Substitutions in a nanobody directed at a 4-fold beta flower domain-containing protein

The starting design is a 119-residue nanobody (VHH) modelled against a 4-fold beta flower domain-containing protein from Bacteria division WOR-3, possibly a single domain of it. All structures and binding effects are computed rather than measured, and may be mistaken. Numbering is sequential along each chain, not by an antibody scheme.

Target: MTGDLPIYDKFGTAQYRLCDLVFYDYQGKPRGFLVGEAVYDIRGQHRGFYKSYVMRDRMGMVIGFAEGARIEGMTLPLVNIPSVPYRNLPAPEPPPDCNHKDCREGPPKWSMMPLGNMLVL

Starting design: QVQLAETGGGLVQPGGARTLSCAASESVSSLYAMGWYRQAPGKPRELVAEIFSDGSTSYGDSLKGRFTISRDNAANTVNLQMNNLAPEDTALYYCNADLLRGGILSEYWGQGTQVTVSS

Here is the predicted structure of the unmutated complex.
């Protein structure tokens, strides 16, 4: 499916799917939004960045990646390709004032926060 | 439960300076980020400044280098030095903290302190 891009954690496990600027979990529930390079949760709180297949927390540490990611100084794990859910639940509009933010690029190190915790309310 | 207590608000003349302080009721050793947001009437809440666990900082775009955040770990506080204040800086200023414990992020907010810049 075009635009259904798995986002893998540091163990190669997919935690989210990016589809049409919305991050979904593997039950098809919307969990966040991509606005430019900025990643917001469903409440509109800024949680990090996504740029060039690399997902970063607010400190700029690597928290996840998509196929095609390249990070100098970092070896990415082999991935477990997941089954795609048969449908997505409807996503709401992003809350007001979810603005673009330029990606903060930290050192080539994994975030202390697991990817699966990034977009959990 | 972490409680955040803001101090330092009040009335200031244009061009003046203020320091806001936020004290956390618990140690900031589990801190992911701590800082300040503000909200003027009729406007959305916006980032002012934050300091991360590694000491790095981030500032809102509208501040133009006039504000400086710092942290005193011994006192479990963050301070916001605000210089060259203007009427557009009038807002309710909120302390905010994210603590990371066992991979879980817990978010806390203060009640806010009013800063009013009057001509």
């Amino acid at each position: 499916m075009t635009g259904d891009l798995p986002i893998y954690d540091k163990f190669g496990t997919a935690q989210y799917r990016l589809c049409d600027l919305v991050f979904y979990d593997y039950q098809g529930k919307p969990r966040g939004f991509l606005v430019g390079e900025a990643v917001y949760d469903i409440r509109g709180q800024h949680r990090g960045f996504y740029k060039s297949y690399v997902m970063r927390d607010r400190m700029g540490m690597v928290i996840g990646f998509a196929e095609g990611a390249r990070i100098e100084g970092m070896t990415l794990p082999l991935v477990n390709i997941p089954s795609v859910p048969y449908r997505n639940l409807p996503a709401p509009e992003p809350p007001p004032d979810c603005n673009h933010k330029d990606c903060r690029e930290g050192p080539p190190k994994w975030s202390m926060m697991p990817l699966g915790n990034m977009l959990v309310l | 439960q972490v409680q955040l207590a803001e101090t330092g608000g009040g009335l200031v003349q244009p061009g003046g300076a203020r320091t806001l302080s936020c004290a956390a009721s618990e140690s900031v050793s589990s801190l992911y980020a701590m800082g300040w947001y503000r909200q003027a009437p009729g406007k959305p809440r916006e980032l002012v400044a934050e300091i991360f666990s590694d000491g790095s900082t981030s500032y809102g775009d509208s501040l133009k280098g006039r504000f400086t955040i710092s942290r005193d770990n011994a006192a479990n506080t963050v301070n916001l030095q605000m210089n060259n204040l203007a009427p557009e800086d009038t807002a309710l200023y909120y302390c905010n903290a994210d603590l990371l414990r066992g991979g879980i992020l817990s978010e806390y907010w203060g009640q806010g302190t009013q800063v009013t810049v009057s001509s």

The nanobody sits mainly on target loops. Binder Glu50 and Asp98 form salt bridges with target Arg58, while binder Tyr32 and Phe52 lie against target Arg58 and Met59. CDR2 also reaches target Arg104, and CDR3 meets target Gln45, Met112, Met113 and Asn117. Each step modifies the best design so far, called the reference.

Step 1. Swap in G103V and the binder is predicted to end up much weaker. In CDR3, the backbone of Gly103 hydrogen-bonds to target Asn117; the variant has no reliable binding pose. A hydrophobic side chain may be poorly accommodated beside this polar contact.

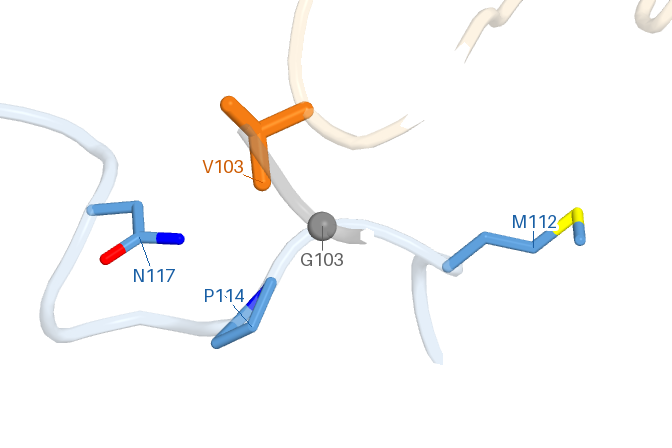
G103V near target Met112, Pro114 and Asn117, with the old side chain gray, the new one orange and target residues blue. Throughout, dashed lines are the polar contacts of just the one model drawn; the text follows the consensus of the predictions, so the two can differ.

Step 2. With F52Y and G103D, affinity will probably decrease sharply. Phe52 in CDR2 rests against target Arg58, Met59 and Arg104, and tyrosine adds a hydroxyl to that ring. Asp103 places a charge at the contact with target Asn117. No dependable pose emerges, and either substitution could be responsible.

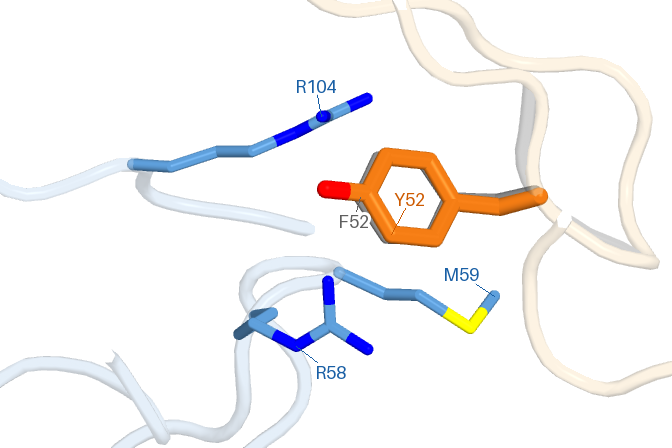
F52Y, overlaid on the reference pose, with target Arg58, Met59 and Arg104.

Step 3. With Y32E and E107I, the binder likely ranks far below the reference. Tyr32 in CDR1 lies against target Asp57, Arg58 and Met59, hydrogen-bonding to Asp57 and the Arg58 backbone. Glutamate removes the ring and could repel target Asp57, while isoleucine cannot reproduce the hydrogen bond from Glu107 in CDR3 to target Gln45. The placement becomes uncertain, and the two effects cannot be separated.

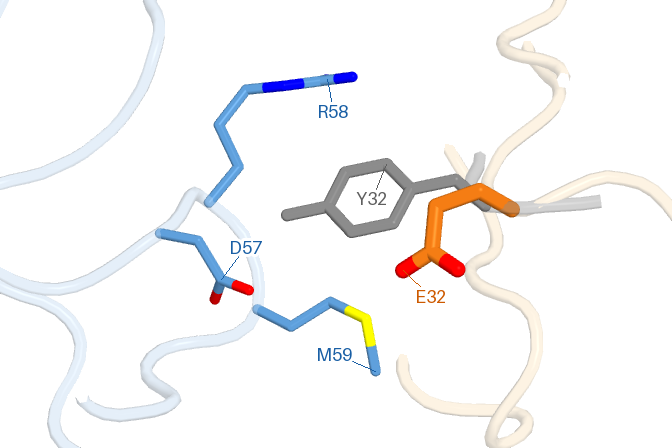
Y32E, overlaid on the reference pose, with target Asp57, Arg58 and Met59.

Step 4. The Y32F variant is predicted to bind much worse and is dropped. Phenylalanine keeps the ring that lies on target Arg58 and Met59, yet the variant finds no convincing pose. The tyrosine hydroxyl therefore appears important, plausibly as a partner for nearby polar groups.

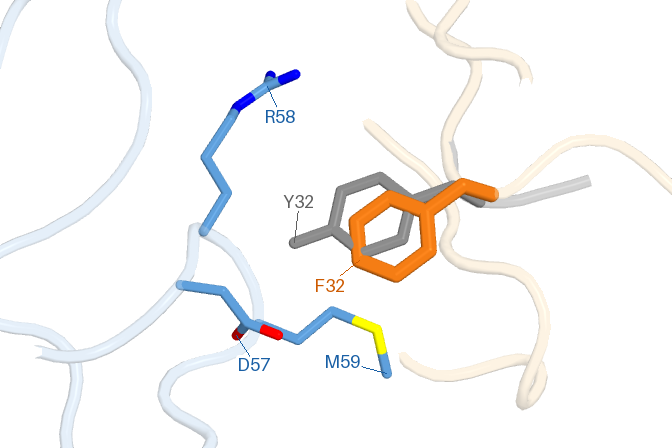
Y32F with target Asp57, Arg58 and Met59.

Step 5. In terms of binding, D54G with L105N presumably makes the binder far inferior to the reference. Asp54 in CDR2 touches target Met59, and Leu105 in CDR3 rests on target Met113. Glycine deletes one side chain, and asparagine offers a polar amide to a hydrophobic partner. Either might explain why no clear pose remains.

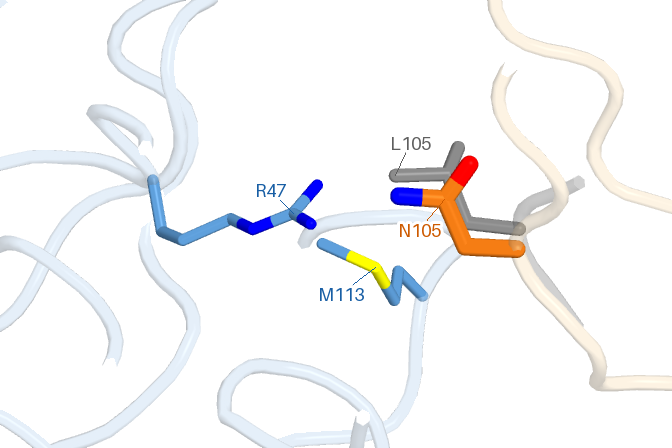
L105N, overlaid on the reference pose, with target Arg47 and Met113.

Step 6. The binder is changed by G103T and E107L, with no net effect on predicted binding; the reference stands. Thr103 retains the backbone bond to target Asn117 and adds contact with Pro114, whereas Leu107 only grazes target Gln45 and Arg47. Binder Pro44 gains contact with target Pro96, and target Arg104 trades its contact with binder Phe52 for a salt bridge with binder Asp54. Gains and losses may cancel. Since threonine resembles valine in shape, bulk alone is unlikely to explain step 1.

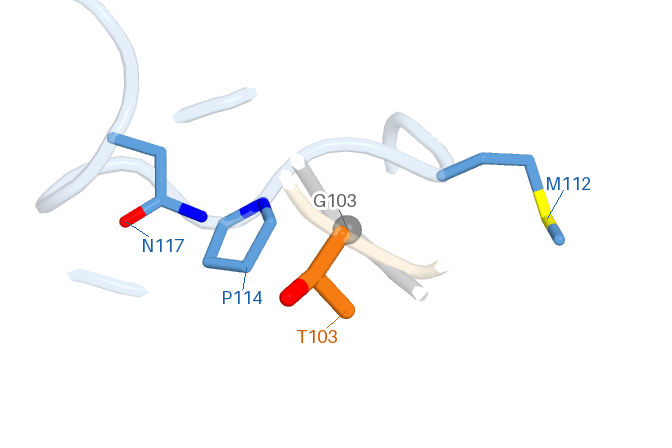
G103T with target Met112, Pro114 and Asn117.

Step 7. Swap in E50F and S56N, both in CDR2, and a much weaker binder is expected. Phenylalanine cannot maintain the Glu50 salt bridge with target Arg58, and asparagine alters the side chain that hydrogen-bonds to target Arg104. The complex is no longer modelled with confidence. The lost charge is a plausible cause, though not isolated here.

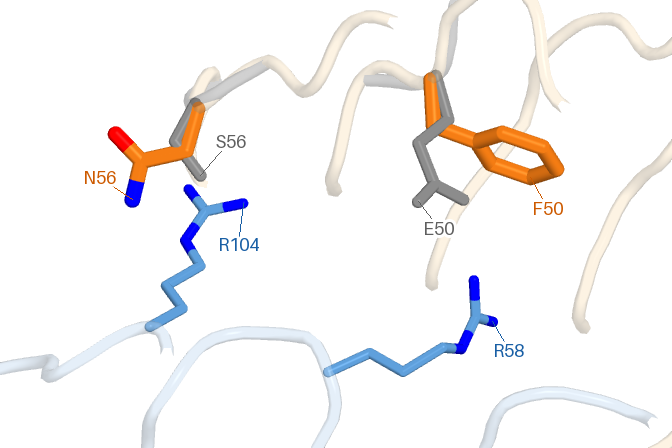
E50F and S56N, overlaid on the reference pose, with target Arg58 and Arg104.

Step 8. With E50W alone, affinity will probably fall steeply. A bulky, neutral ring replaces the carboxylate paired with target Arg58, and no reliable pose is found. This suggests that an aromatic group cannot stand in for the salt bridge.

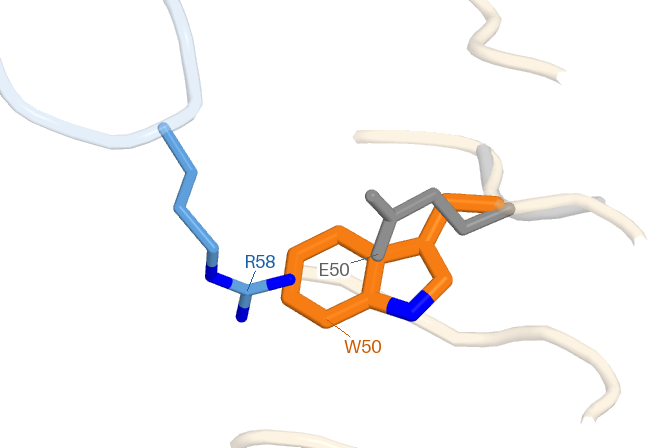
E50W, overlaid on the reference pose, with target Arg58.

Step 9. With Y32V and G103N, the binder likely ranks far below the reference. Valine lacks both the ring and the hydroxyl that Tyr32 presents to target residues 57 to 59, and asparagine adds a side chain near target Asn117. The pose is unresolved. Given step 4, losing tyrosine could suffice, so the effect of Asn103 is unknown.

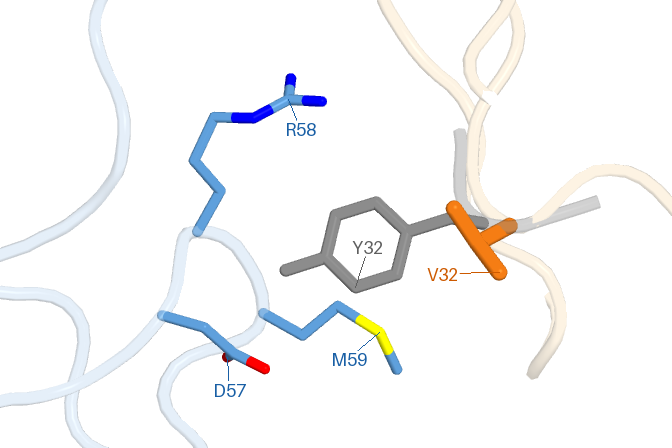
Y32V, overlaid on the reference pose, with target Asp57, Arg58 and Met59.

Step 10. The L105M variant is predicted to bind better and becomes the reference. Like leucine, Met105 rests on target Met113, so no new partner explains the gain. Its flexible, unbranched side chain may fit this hydrophobic surface more closely.

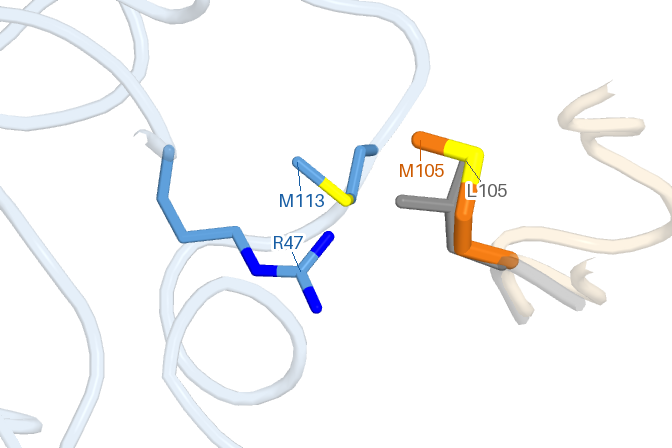
L105M with target Arg47 and Met113.

Step 11. For binding, S56Q with G102D presumably makes the binder superior to the reference, and both are carried forward. The longer Gln56 keeps the hydrogen bond to target Arg104, lies along that residue and also bonds to the backbone of target Met59. Binder Ser58 gains a hydrogen bond to target Arg104. Position 102 in CDR3 has no stable contact before or after, making Gln56 the likelier, though unproven, contributor.

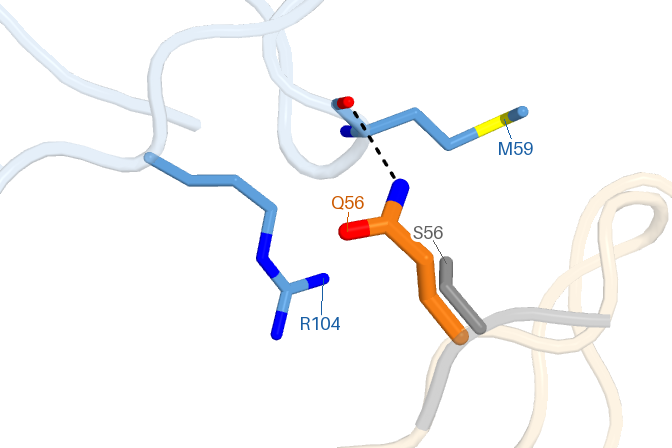
S56Q with target Met59 and Arg104.

Step 12. The binder is changed by S53M, and predicted binding is essentially unaffected; the substitution is not kept. Ser53 in CDR2 only brushes target Met59, and methionine adds an equally faint contact with target Met112. A hydrogen bond from framework Asp61 to target Asn99 is lost. Position 53 seems too peripheral for the added hydrophobic surface to help.

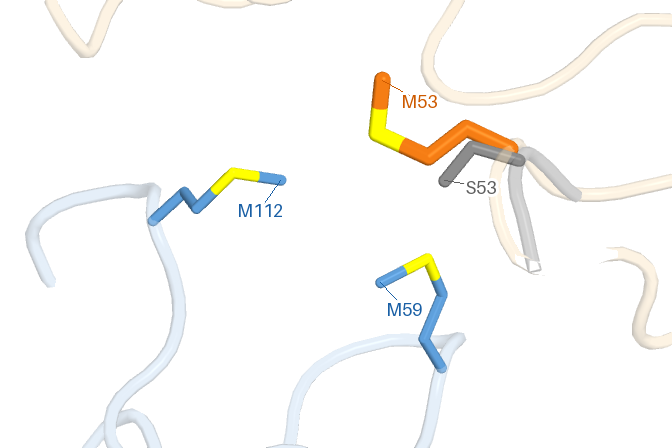
S53M with target Met59 and Met112.

Step 13. Swap in D98N and the binder is expected to be far weaker. Asp98 in CDR3 forms the second salt bridge with target Arg58. Asparagine keeps nearly the same shape but no charge, and the variant lacks a credible pose, which points to the charge itself as the requirement.

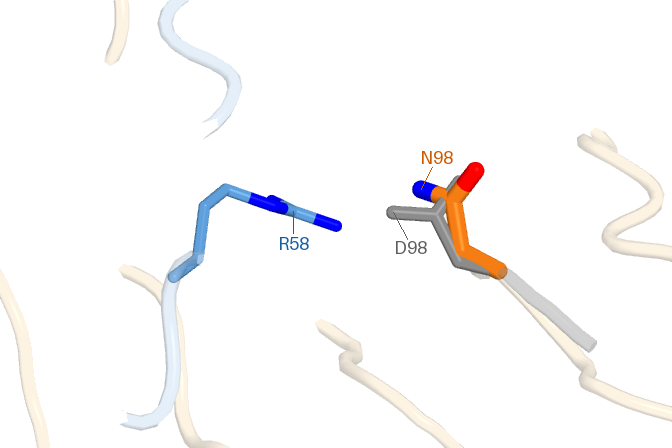
D98N, overlaid on the reference pose, with target Arg58.

Step 14. With A33L and L100F, affinity will probably drop greatly. Ala33 in CDR1 lightly touches target Arg58, and Leu100 in CDR3 sits against target Met112 and Met113. Both replacements are larger, so crowding at either site could explain the uncertain placement.

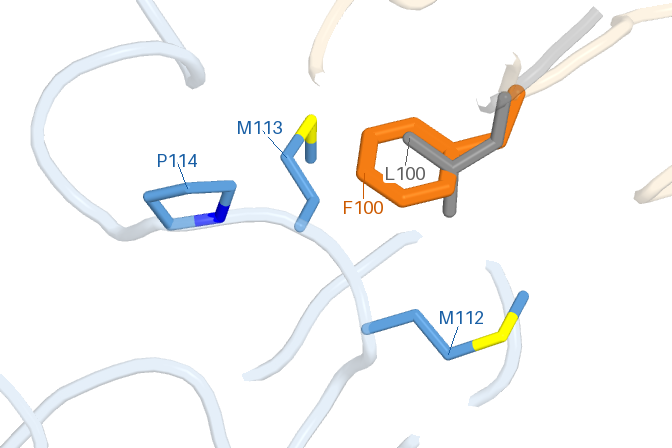
L100F with target Met112, Met113 and Pro114.

Step 15. With Y32F and M105L, the binder likely ranks far below the reference, and no dependable pose remains. Leu105 reverses the step 10 gain at target Met113 but was compatible with the starting pose, so suspicion falls on Phe32. In this reference, however, Tyr32 only rests against target Arg58 and Met59, so its contacts do not explain a need for the hydroxyl.

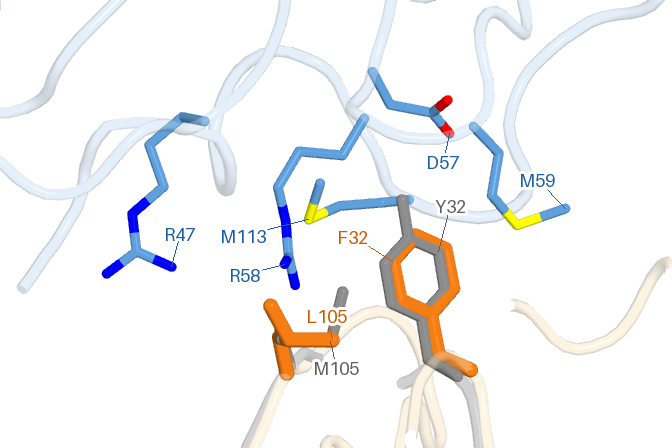
Y32F and M105L with target Arg47, Asp57, Arg58, Met59 and Met113.

Step 16. The M34V, E107R variant is predicted to bind better and becomes the reference. Glu107, by now in a salt bridge with target Arg43, gives way to an arginine that hydrogen-bonds to target Gln45. Position 34 in CDR1 makes no stable target contact as either residue, although it could influence loop shape. This exchange of contacts does not clearly explain the gain, and neither substitution can be credited alone.

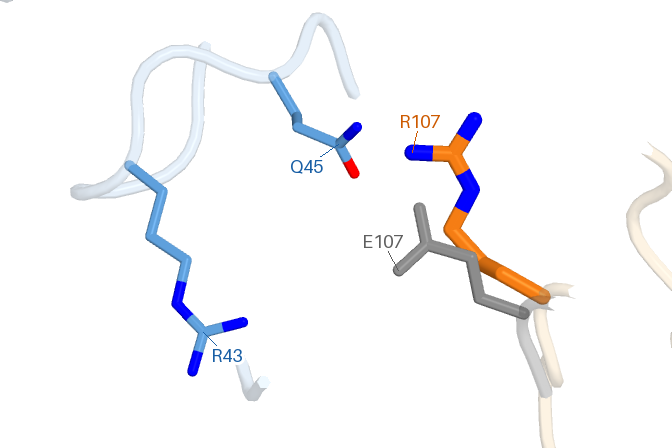
E107R with target Arg43 and Gln45.

Step 17. As a binder, the variant with E50V and L100I is presumably far inferior to the reference. Valine removes a salt bridge to target Arg58, while isoleucine shifts the branch point of the side chain facing target Met112 and Met113. No convincing pose is found. Losing Glu50 may suffice, as in step 8, leaving the effect of Ile100 open.

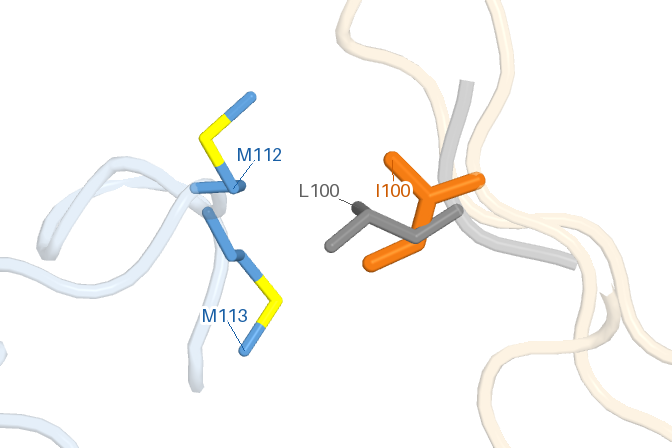
L100I, overlaid on the reference pose, with target Met112 and Met113.

Step 18. The binder is changed by R107N, and predicted binding is impaired; Arg107 is retained. Asn107 makes no lasting target contact, probably because it is too short to reach target Gln45. Binder Tyr32 also loses its packing and hydrogen bond with target Arg58, suggesting a wider shift in the interface.

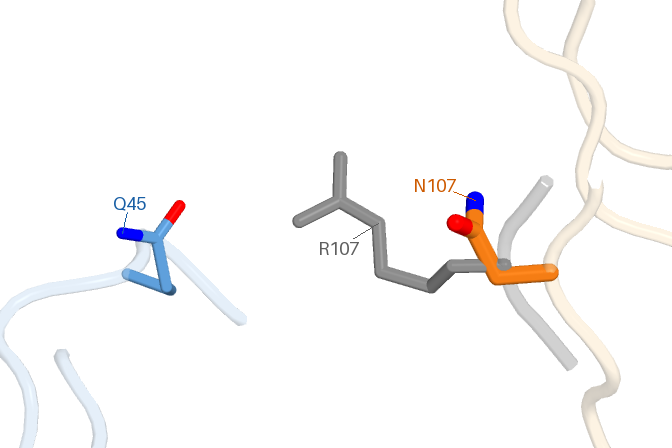
R107N with target Gln45.

The best design is that of step 16, carrying M34V, S56Q, G102D, L105M and E107R. Its interface is modelled with confidence, and it is predicted to bind far better than the starting design.

Final design: QVQLAETGGGLVQPGGARTLSCAASESVSSLYAVGWYRQAPGKPRELVAEIFSDGQTSYGDSLKGRFTISRDNAANTVNLQMNNLAPEDTALYYCNADLLRDGIMSRYWGQGTQVTVSS

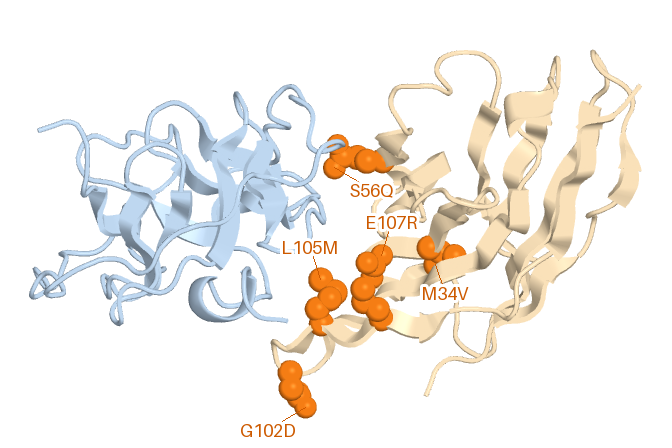
The final complex, with the target pale blue, the binder pale orange and side chains that differ from the start as orange spheres.

The predictions favor a binder built around target Arg58, with two acidic partners, Glu50 and Asp98, and with Tyr32 and Phe52 lying against that arginine and target Met59. They favor a long polar side chain at binder position 56, where glutamine links target Met59 and Arg104. The target's Met112 and Met113 patch suits hydrophobic residues: methionine at 105, and leucine at 100, although the latter was never varied alone. Glycine, or possibly threonine, at 103 preserves the backbone bond to target Asn117, and arginine at 107 reaches target Gln45. The changes the predictions most clearly disfavor are neutralizing either acid, replacing Tyr32 even with phenylalanine, placing valine at 103 and shortening Arg107 to asparagine.